Target, an Stn1 domain-containing protein from Gongylonema pulchrum: MPLIAVVGCKKDNEFYNEGQIWTTEHIRYQCTVEGIIRVLGCVDENGLFVELGRDIMMHGIVHRCYRIDKTTVYHRYECNRRTLAECILNAPTLRPPTTPS

Starting binder, a 78-residue minibinder: KKFEFESDNLKIKIKGKTIKAIFNKKTEIVIDPDDDPKKALKLALQIVKEEAKKYEKDFSEEEFEKLKKEILEEFDKQ

Here is the predicted structure of the unmutated complex.
Amino acid sequence: MPLIAVVGCKKDNEFYNEGQIWTTEHIRYQCTVEGIIRVLGCVDENGLFVELGRDIMMHGIVHRCYRIDKTTVYHRYECNRRTLAECILNAPTLRPPTTPS
Amino acid sequence: KKFEFESDNLKIKIKGKTIKAIFNKKTEIVIDPDDDPKKALKLALQIVKEEAKKYEKDFSEEEFEKLKKEILEEFDKQ
């Protein structure tokens, strides 16, 4: 029997090579060592990348990319407040809202 | 597993493990859970609830809990 080492990741019936980066449904992943997949962040419909754990606001649209336990959430919504902090004040997150300065 | 729910202001679609919810055509929530799609659906609904409470003038918690119950019951049937 040949010796087979797993050099890659499997997700949703797809195989990915070690080091490979892909985006599925607004979430960007990377296949790391030992078949471990990590989440790099979120991607909007235009290709804007939001690093995991960050919030940004552009043109009245808030993009939030965050993790609760082992679950990754991309949350995109319109907001007419003046600051990002006001827009995310009551948002659920495992980290505090981005502090305005 | 596949699941769809649609009402006047909320659309939910589940493909595999990924949940996509669109609320009022303006809010999009995508959730990639680790293992439990029902738990992820509850999280999506909680996020929608918090947004509706914060930004809608005529939000009714009673109506939302009724909708949530319908969605979860329909999910359990499939």

The site centred on a target strand running from Thr71 to Glu78. The binder's fourth strand paired with it through backbone hydrogen bonds from Glu28, Val30 and Asp32 to target Arg76, Tyr74 and Thr72, respectively, and the binder's helix lay over target Ile68 and His75. All structures were computed, so every binding effect reported here is a prediction rather than a measurement. Each trial was compared with the template, the best design up to that point.

## Trial 1: position 27

Modelling isoleucine in place of binder Thr27 suggested poorer binding to the target. On the fourth strand, threonine had rested against target Tyr77, whereas isoleucine only grazed His75 and Arg76. Neighbouring binder Lys26 also lost contact with target Glu78. The larger side chain probably fitted this end of the strand pair less well.

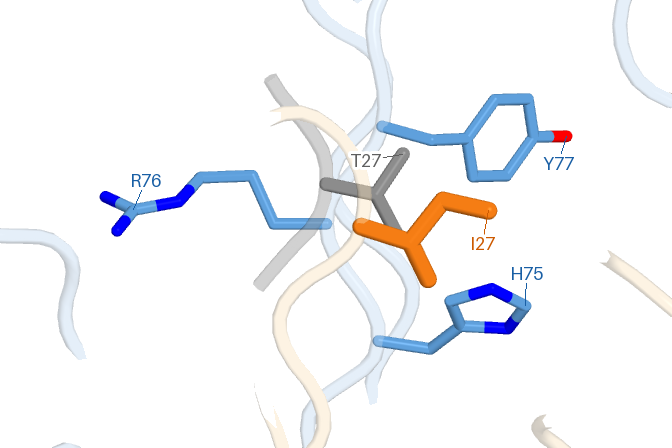
Isoleucine in place of Thr27 near target His75, Arg76 and Tyr77, with the old side chain gray, the new one orange and target residues blue. Throughout, dashed lines are the polar contacts of just the one model drawn; the text goes by what most predictions agree on, which may be fewer bonds.

## Trial 2: position 32

Introduced into the binder, histidine in place of Asp32 compromised the predicted affinity. Aspartate had formed a salt bridge with target Lys11 and a hydrogen bond with Tyr29. Histidine kept the strand pairing but exchanged those interactions for a hydrogen bond to the backbone of target Glu25. Salt bridges gained elsewhere apparently did not compensate.

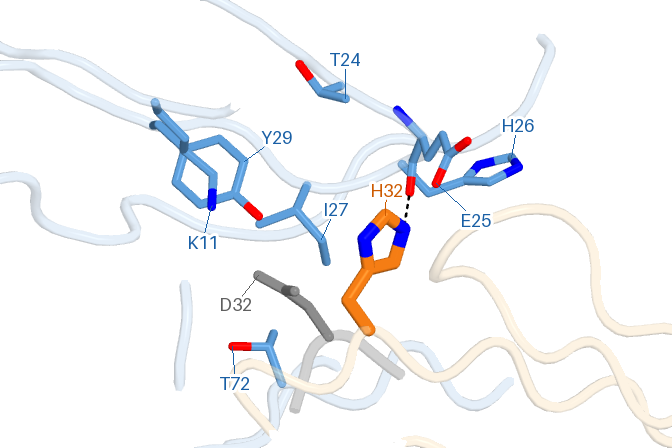
Histidine in place of Asp32, with target Lys11, Glu25, Ile27, Tyr29 and Thr72.

## Trial 3: position 17

Serine in place of binder Lys17 was expected to strengthen binding. This loop lysine had made no lasting contact, whereas serine hydrogen-bonded to target Lys11 and Asp12, engaging the latter through its backbone as well. A short, neutral side chain plausibly approached Lys11 more easily than another positive charge could. This design became the template.

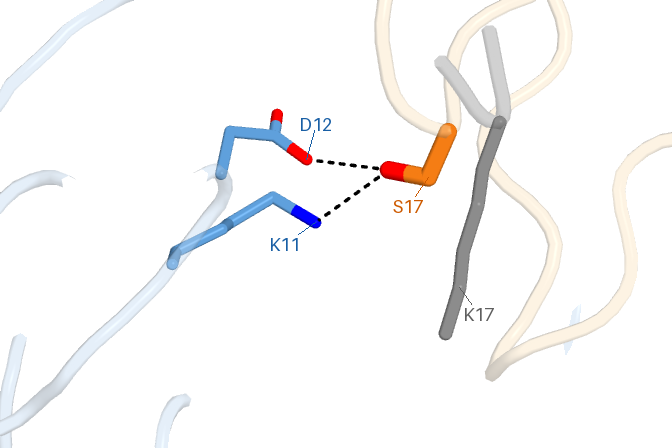
Serine in place of Lys17, with target Lys11 and Asp12.

## Trial 4: position 27

For the variant with glycine in place of binder Thr27, predicted affinity fell. Contact with target Tyr77 became marginal, binder Lys26 left target Glu78, and binder Val30 no longer lay against target Glu25 and Tyr74. Glycine has no side chain and favours strands poorly, so it may have loosened the paired segment.

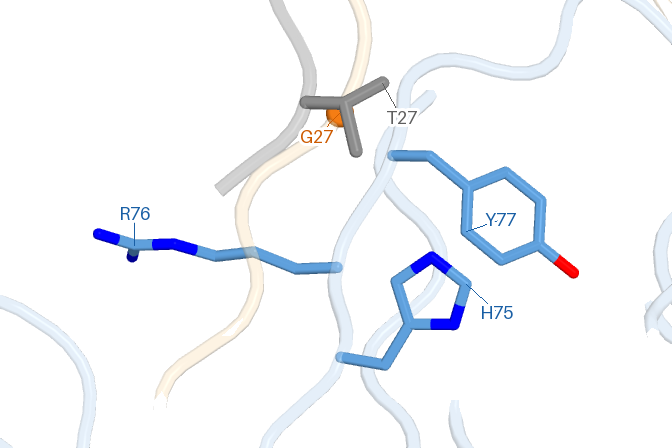
Glycine in place of Thr27, with target His75, Arg76 and Tyr77.

## Trial 5: position 29

With threonine in place of binder Ile29, computed affinity decreased relative to the template. Isoleucine had pressed against target His75 from the middle of the strand, but the smaller, more polar threonine only skimmed Val73, Tyr74 and His75. Binder Lys26 and Lys54 also lost contacts, suggesting that nonpolar bulk here helped to seat the wider interface.

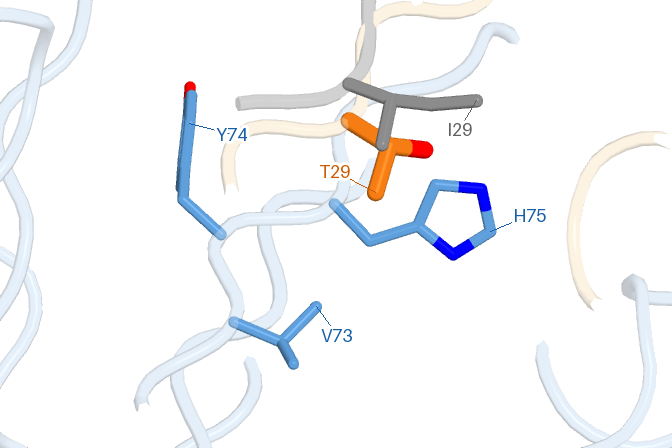
Threonine in place of Ile29, with target Val73, Tyr74 and His75.

## Trial 6: position 32

When asparagine was placed at binder position 32 instead of aspartate, predicted binding went down. The amide preserved the strand pairing and hydrogen-bonded to target Lys11 and Tyr29, but could not form the salt bridge. Because the two side chains are nearly alike in shape, this result, together with that for histidine, pointed to the negative charge as the useful feature.

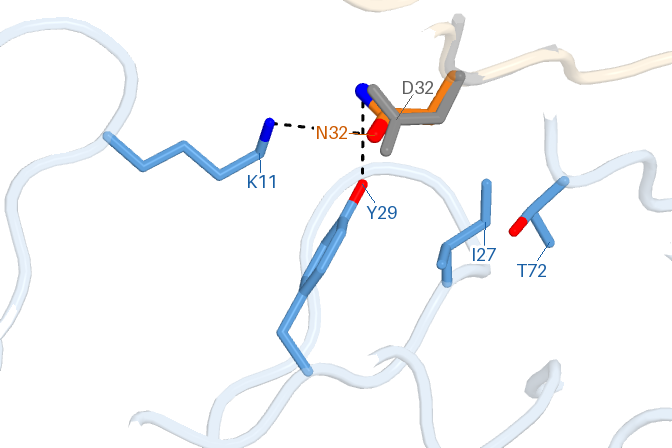
Asparagine in place of Asp32, with target Lys11, Ile27, Tyr29 and Thr72.

## Trial 7: positions 51 and 54

Modelling histidine in place of Glu51 together with leucine in place of Lys54, both on the binder's helix, suggested better binding. Histidine retained the hydrogen bond to target His75 and, while giving up Pro92, laid its ring against His75 and Tyr77. Leucine stayed against target Asn90 and Ala91 but lacked lysine's hydrogen bond to the Asn90 backbone.

Nearby, binder Tyr55 gained contact with target Tyr77 and a hydrogen bond to the Cys87 backbone. The helix appeared to settle more closely on this aromatic patch, although neither substitution could be credited alone. Both were carried forward.

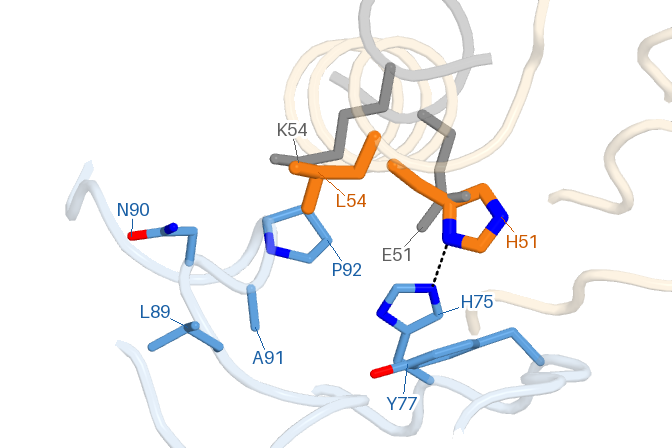
Histidine in place of Glu51 and leucine in place of Lys54, with target His75, Tyr77, Asn90, Ala91 and Pro92.

## Trial 8: position 34

Introduced into the binder, glutamate in place of Asp34 left predicted affinity about the same. Both acids lay against target Lys70, so the extra length added no new partner for this loop residue. Binder Ser17 lost a hydrogen bond to target Asp12 without evident cost. The template was retained.

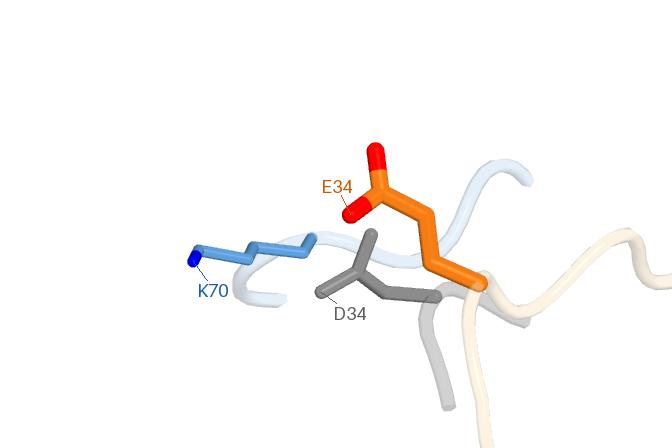
Glutamate in place of Asp34, with target Lys70.

## Trial 9: position 33

Alanine in place of binder Pro33 was predicted to strengthen binding. Proline had only brushed target Thr71, and alanine made no persistent contact, so the local contacts did not explain the gain. Elsewhere, binder Lys20 formed a salt bridge with target Glu25, and binder Asp34 left target Lys70. Removing proline's backbone constraint may have let the loop adjust. This design became the template.

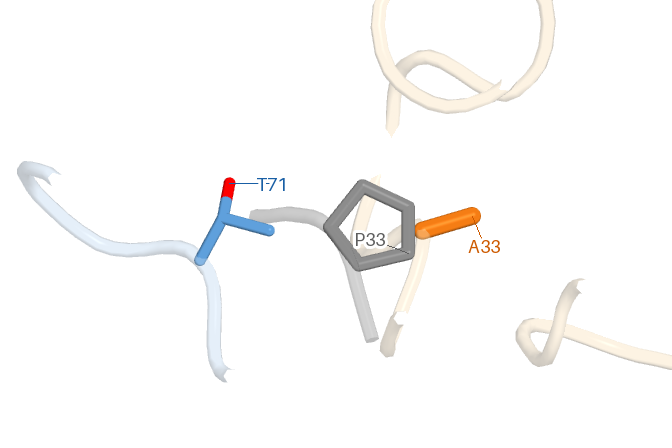
Alanine in place of Pro33, with target Thr71.

## Trial 10: position 34

For the variant with glutamate in place of binder Asp34, now next to Ala33, computed affinity stayed roughly level. Aspartate had no stable partner in this template, and glutamate made only glancing contact with target Lys11. The longer acid again seemed to offer little and was not adopted.

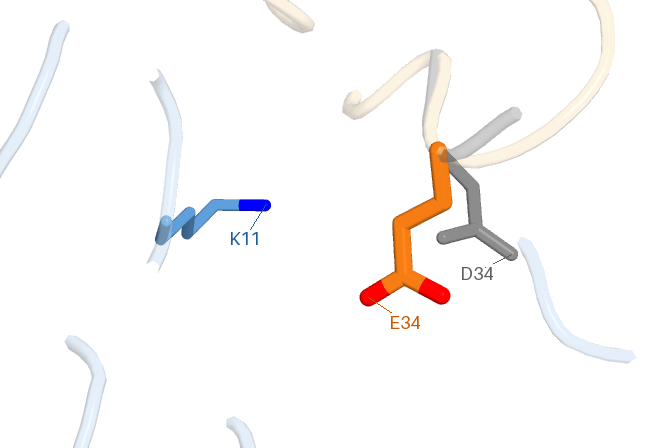
Glutamate in place of Asp34, with target Lys11.

## Trial 11: positions 27 and 43

With valine in place of binder Thr27 and lysine in place of binder Leu43, predicted affinity was broadly maintained. Valine, which closely matches threonine in shape, kept the contact with target Tyr77 that isoleucine and glycine had largely lost. On the helix, lysine traded leucine's nonpolar contact with target Ile68 for a hydrogen bond to Thr71, and binder Asp34 gained a backbone hydrogen bond with target Lys70. Opposing effects could not be excluded, and neither substitution was kept.

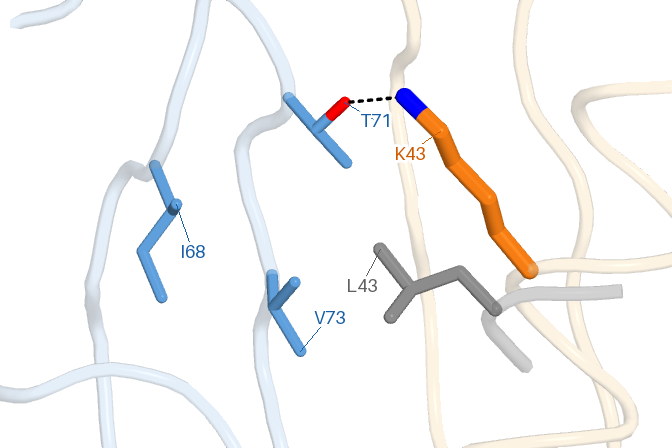
Lysine in place of Leu43, with target Ile68, Thr71 and Val73.

## Trial 12: position 28

When leucine was put in place of binder Glu28, predicted binding went up. Glutamate had hydrogen-bonded to target His26 but sat close to the like charge of target Glu45. Leucine kept the backbone pairing with target Arg76 and nestled against His26, Tyr74 and Arg76.

Relief of repulsion and added nonpolar contact probably both contributed, since aromatic rings and the aliphatic stem of arginine suit a leucine. The gain came despite loss of the salt bridge between binder Lys20 and target Glu25. Leucine was carried forward.

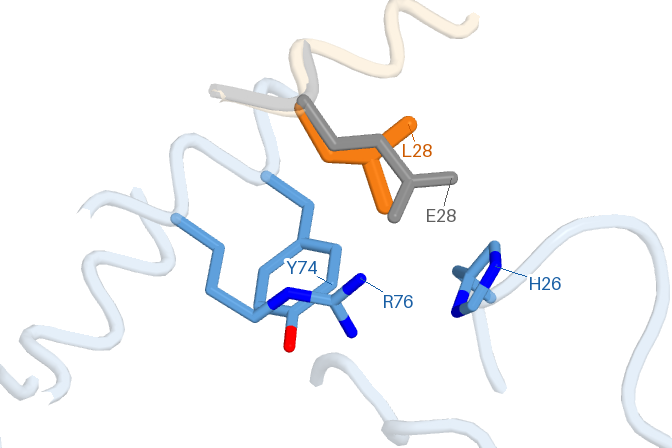
Leucine in place of Glu28, with target His26, Tyr74 and Arg76.

## Trial 13: positions 26 and 31

Modelling glutamine in place of Lys26 with alanine in place of Ile31, at opposite ends of the binder's fourth strand, suggested essentially unchanged binding. Glutamine still touched target Glu78 but lacked the salt bridge. Alanine made only faint contact with target Val73, which isoleucine had covered. New polar contacts from binder Lys39 to target Asp69 may have offset these losses. The template stayed as it was.

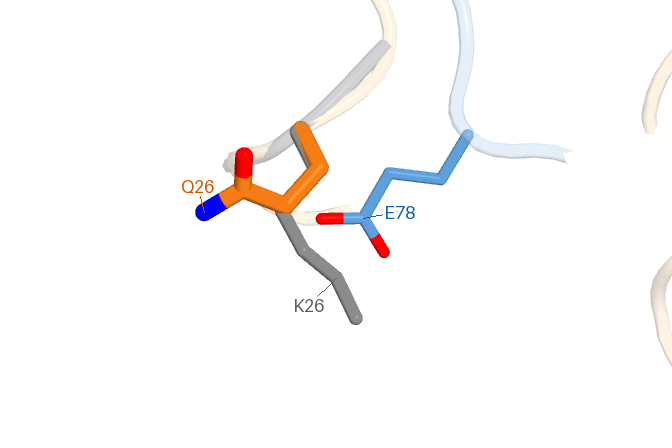
Glutamine in place of Lys26, with target Glu78.

## Trial 14: position 54

Introduced into the binder's helix, tyrosine in place of Leu54 roughly conserved the computed affinity. Leucine had rested on target Ala91, whereas tyrosine reached Arg81, lying against it and forming a hydrogen bond. One contact apparently substituted for the other, and leucine was retained.

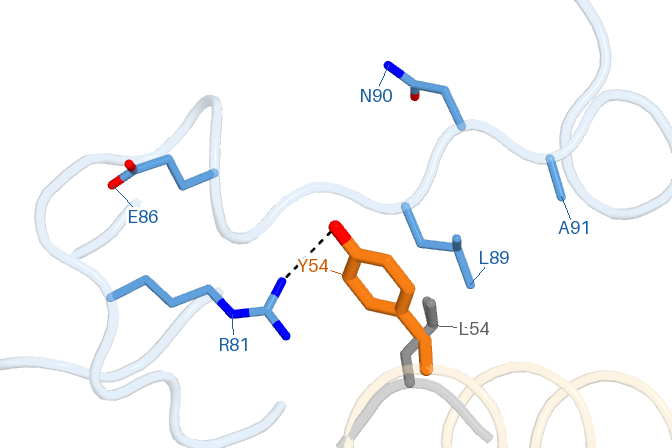
Tyrosine in place of Leu54, with target Arg81, Asn90 and Ala91.

## Trial 15: position 31

Asparagine in place of binder Ile31 was expected to weaken binding. The side chain gave up target Val73 and contacted Thr71 instead. Alanine had also lost most of the Val73 contact without a net penalty, albeit alongside another substitution. The cost here may therefore have come from placing a polar amide in nonpolar surroundings, more than from lost bulk.

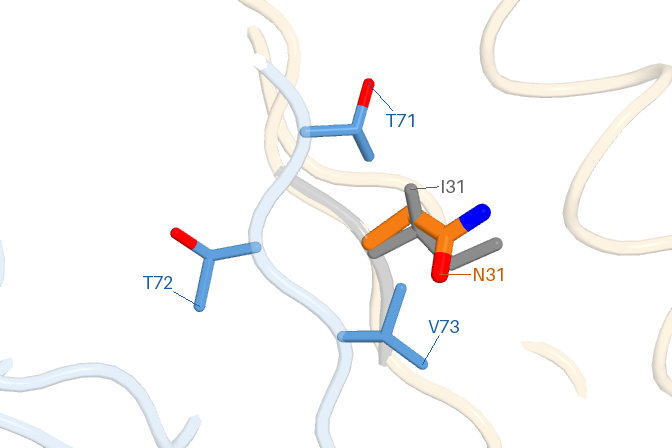
Asparagine in place of Ile31, with target Thr71, Thr72 and Val73.

## Trial 16: positions 16 and 55

For the variant with lysine in place of binder Gly16 and methionine in place of binder Tyr55, predicted affinity stayed about level. In the loop, lysine lay against target Asp12, which glycine had scarcely reached. On the helix, methionine kept contact with target Tyr77 and added Asn90, but had no hydroxyl to bond with the Cys87 backbone. The individual effects were unresolved, and neither substitution was adopted.

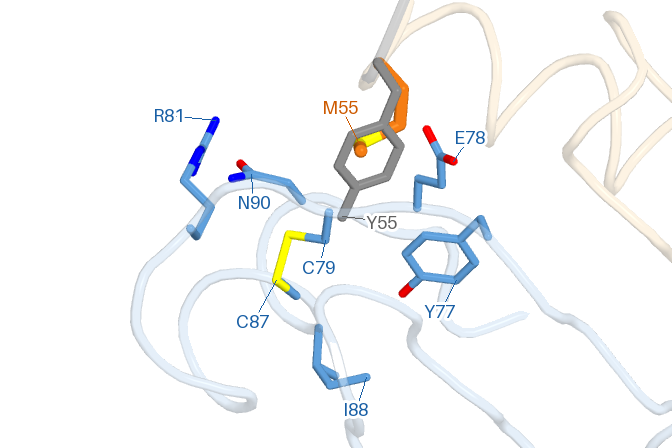
Methionine in place of Tyr55, with target Tyr77, Cys87 and Asn90.

## Trial 17: positions 20 and 34

With leucine in place of binder Lys20 and methionine in place of binder Asp34, computed affinity was largely maintained. On the third strand, leucine leaned on target Glu25, which lysine had only grazed in this template. Methionine found no lasting partner, forfeiting a salt bridge that Asp34 had by then formed with target Lys11. Both contacts may have been peripheral, or the changes may have cancelled. The template was retained.

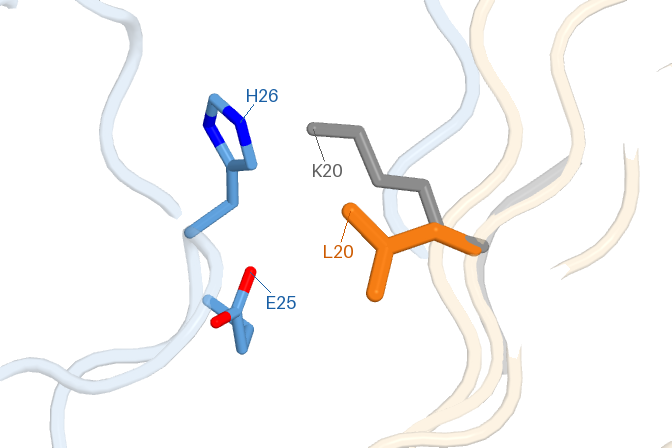
Leucine in place of Lys20, with target Glu25 and His26.

## Final design and preferences of the target

The best design overall came from trial 12: KKFEFESDNLKIKIKGSTIKAIFNKKTLIVIDADDDPKKALKLALQIVKEHAKLYEKDFSEEEFEKLKKEILEEFDKQ

It carried Ser17, Leu28, Ala33, His51 and Leu54. Its predicted binding was far better than that of the starting binder, and its interface was modelled with confidence.

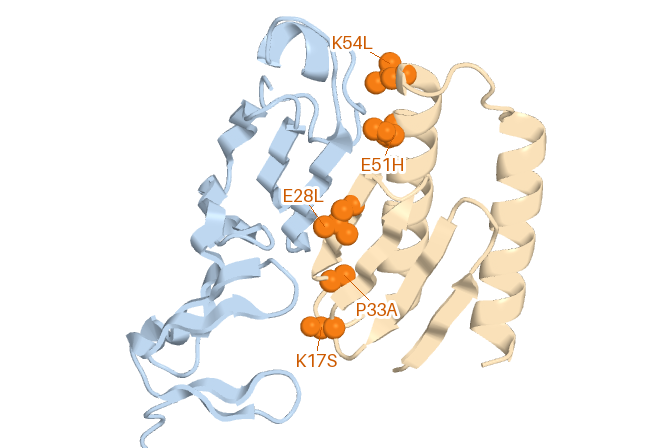
The whole final complex, with the target pale blue, the binder pale orange and side chains that differ from the start as orange spheres.

The predictions favoured a binder strand paired with target Thr72, Tyr74 and Arg76 and carrying mostly nonpolar side chains. Binder position 27 suited a small branched residue against target Tyr77, and position 28 suited leucine among target His26, Tyr74 and Arg76. Isoleucines at binder positions 29 and 31 covered target His75 and Val73.

Around target Lys11, the models preferred polar partners: a negative charge at binder position 32, which also bonded to target Tyr29, and serine at position 17. Alanine was preferred to proline at binder position 33. On the helix, His51 and Leu54 were favoured as a pair, with Tyr55 joining His51 against target Tyr77. Binder position 34 appeared permissive, and position 54 also accepted tyrosine.

In the binder, the predictions argued against glycine or isoleucine at position 27, glutamate at 28 near target Glu45, smaller polar residues at 29 or 31, and loss of the charge at 32.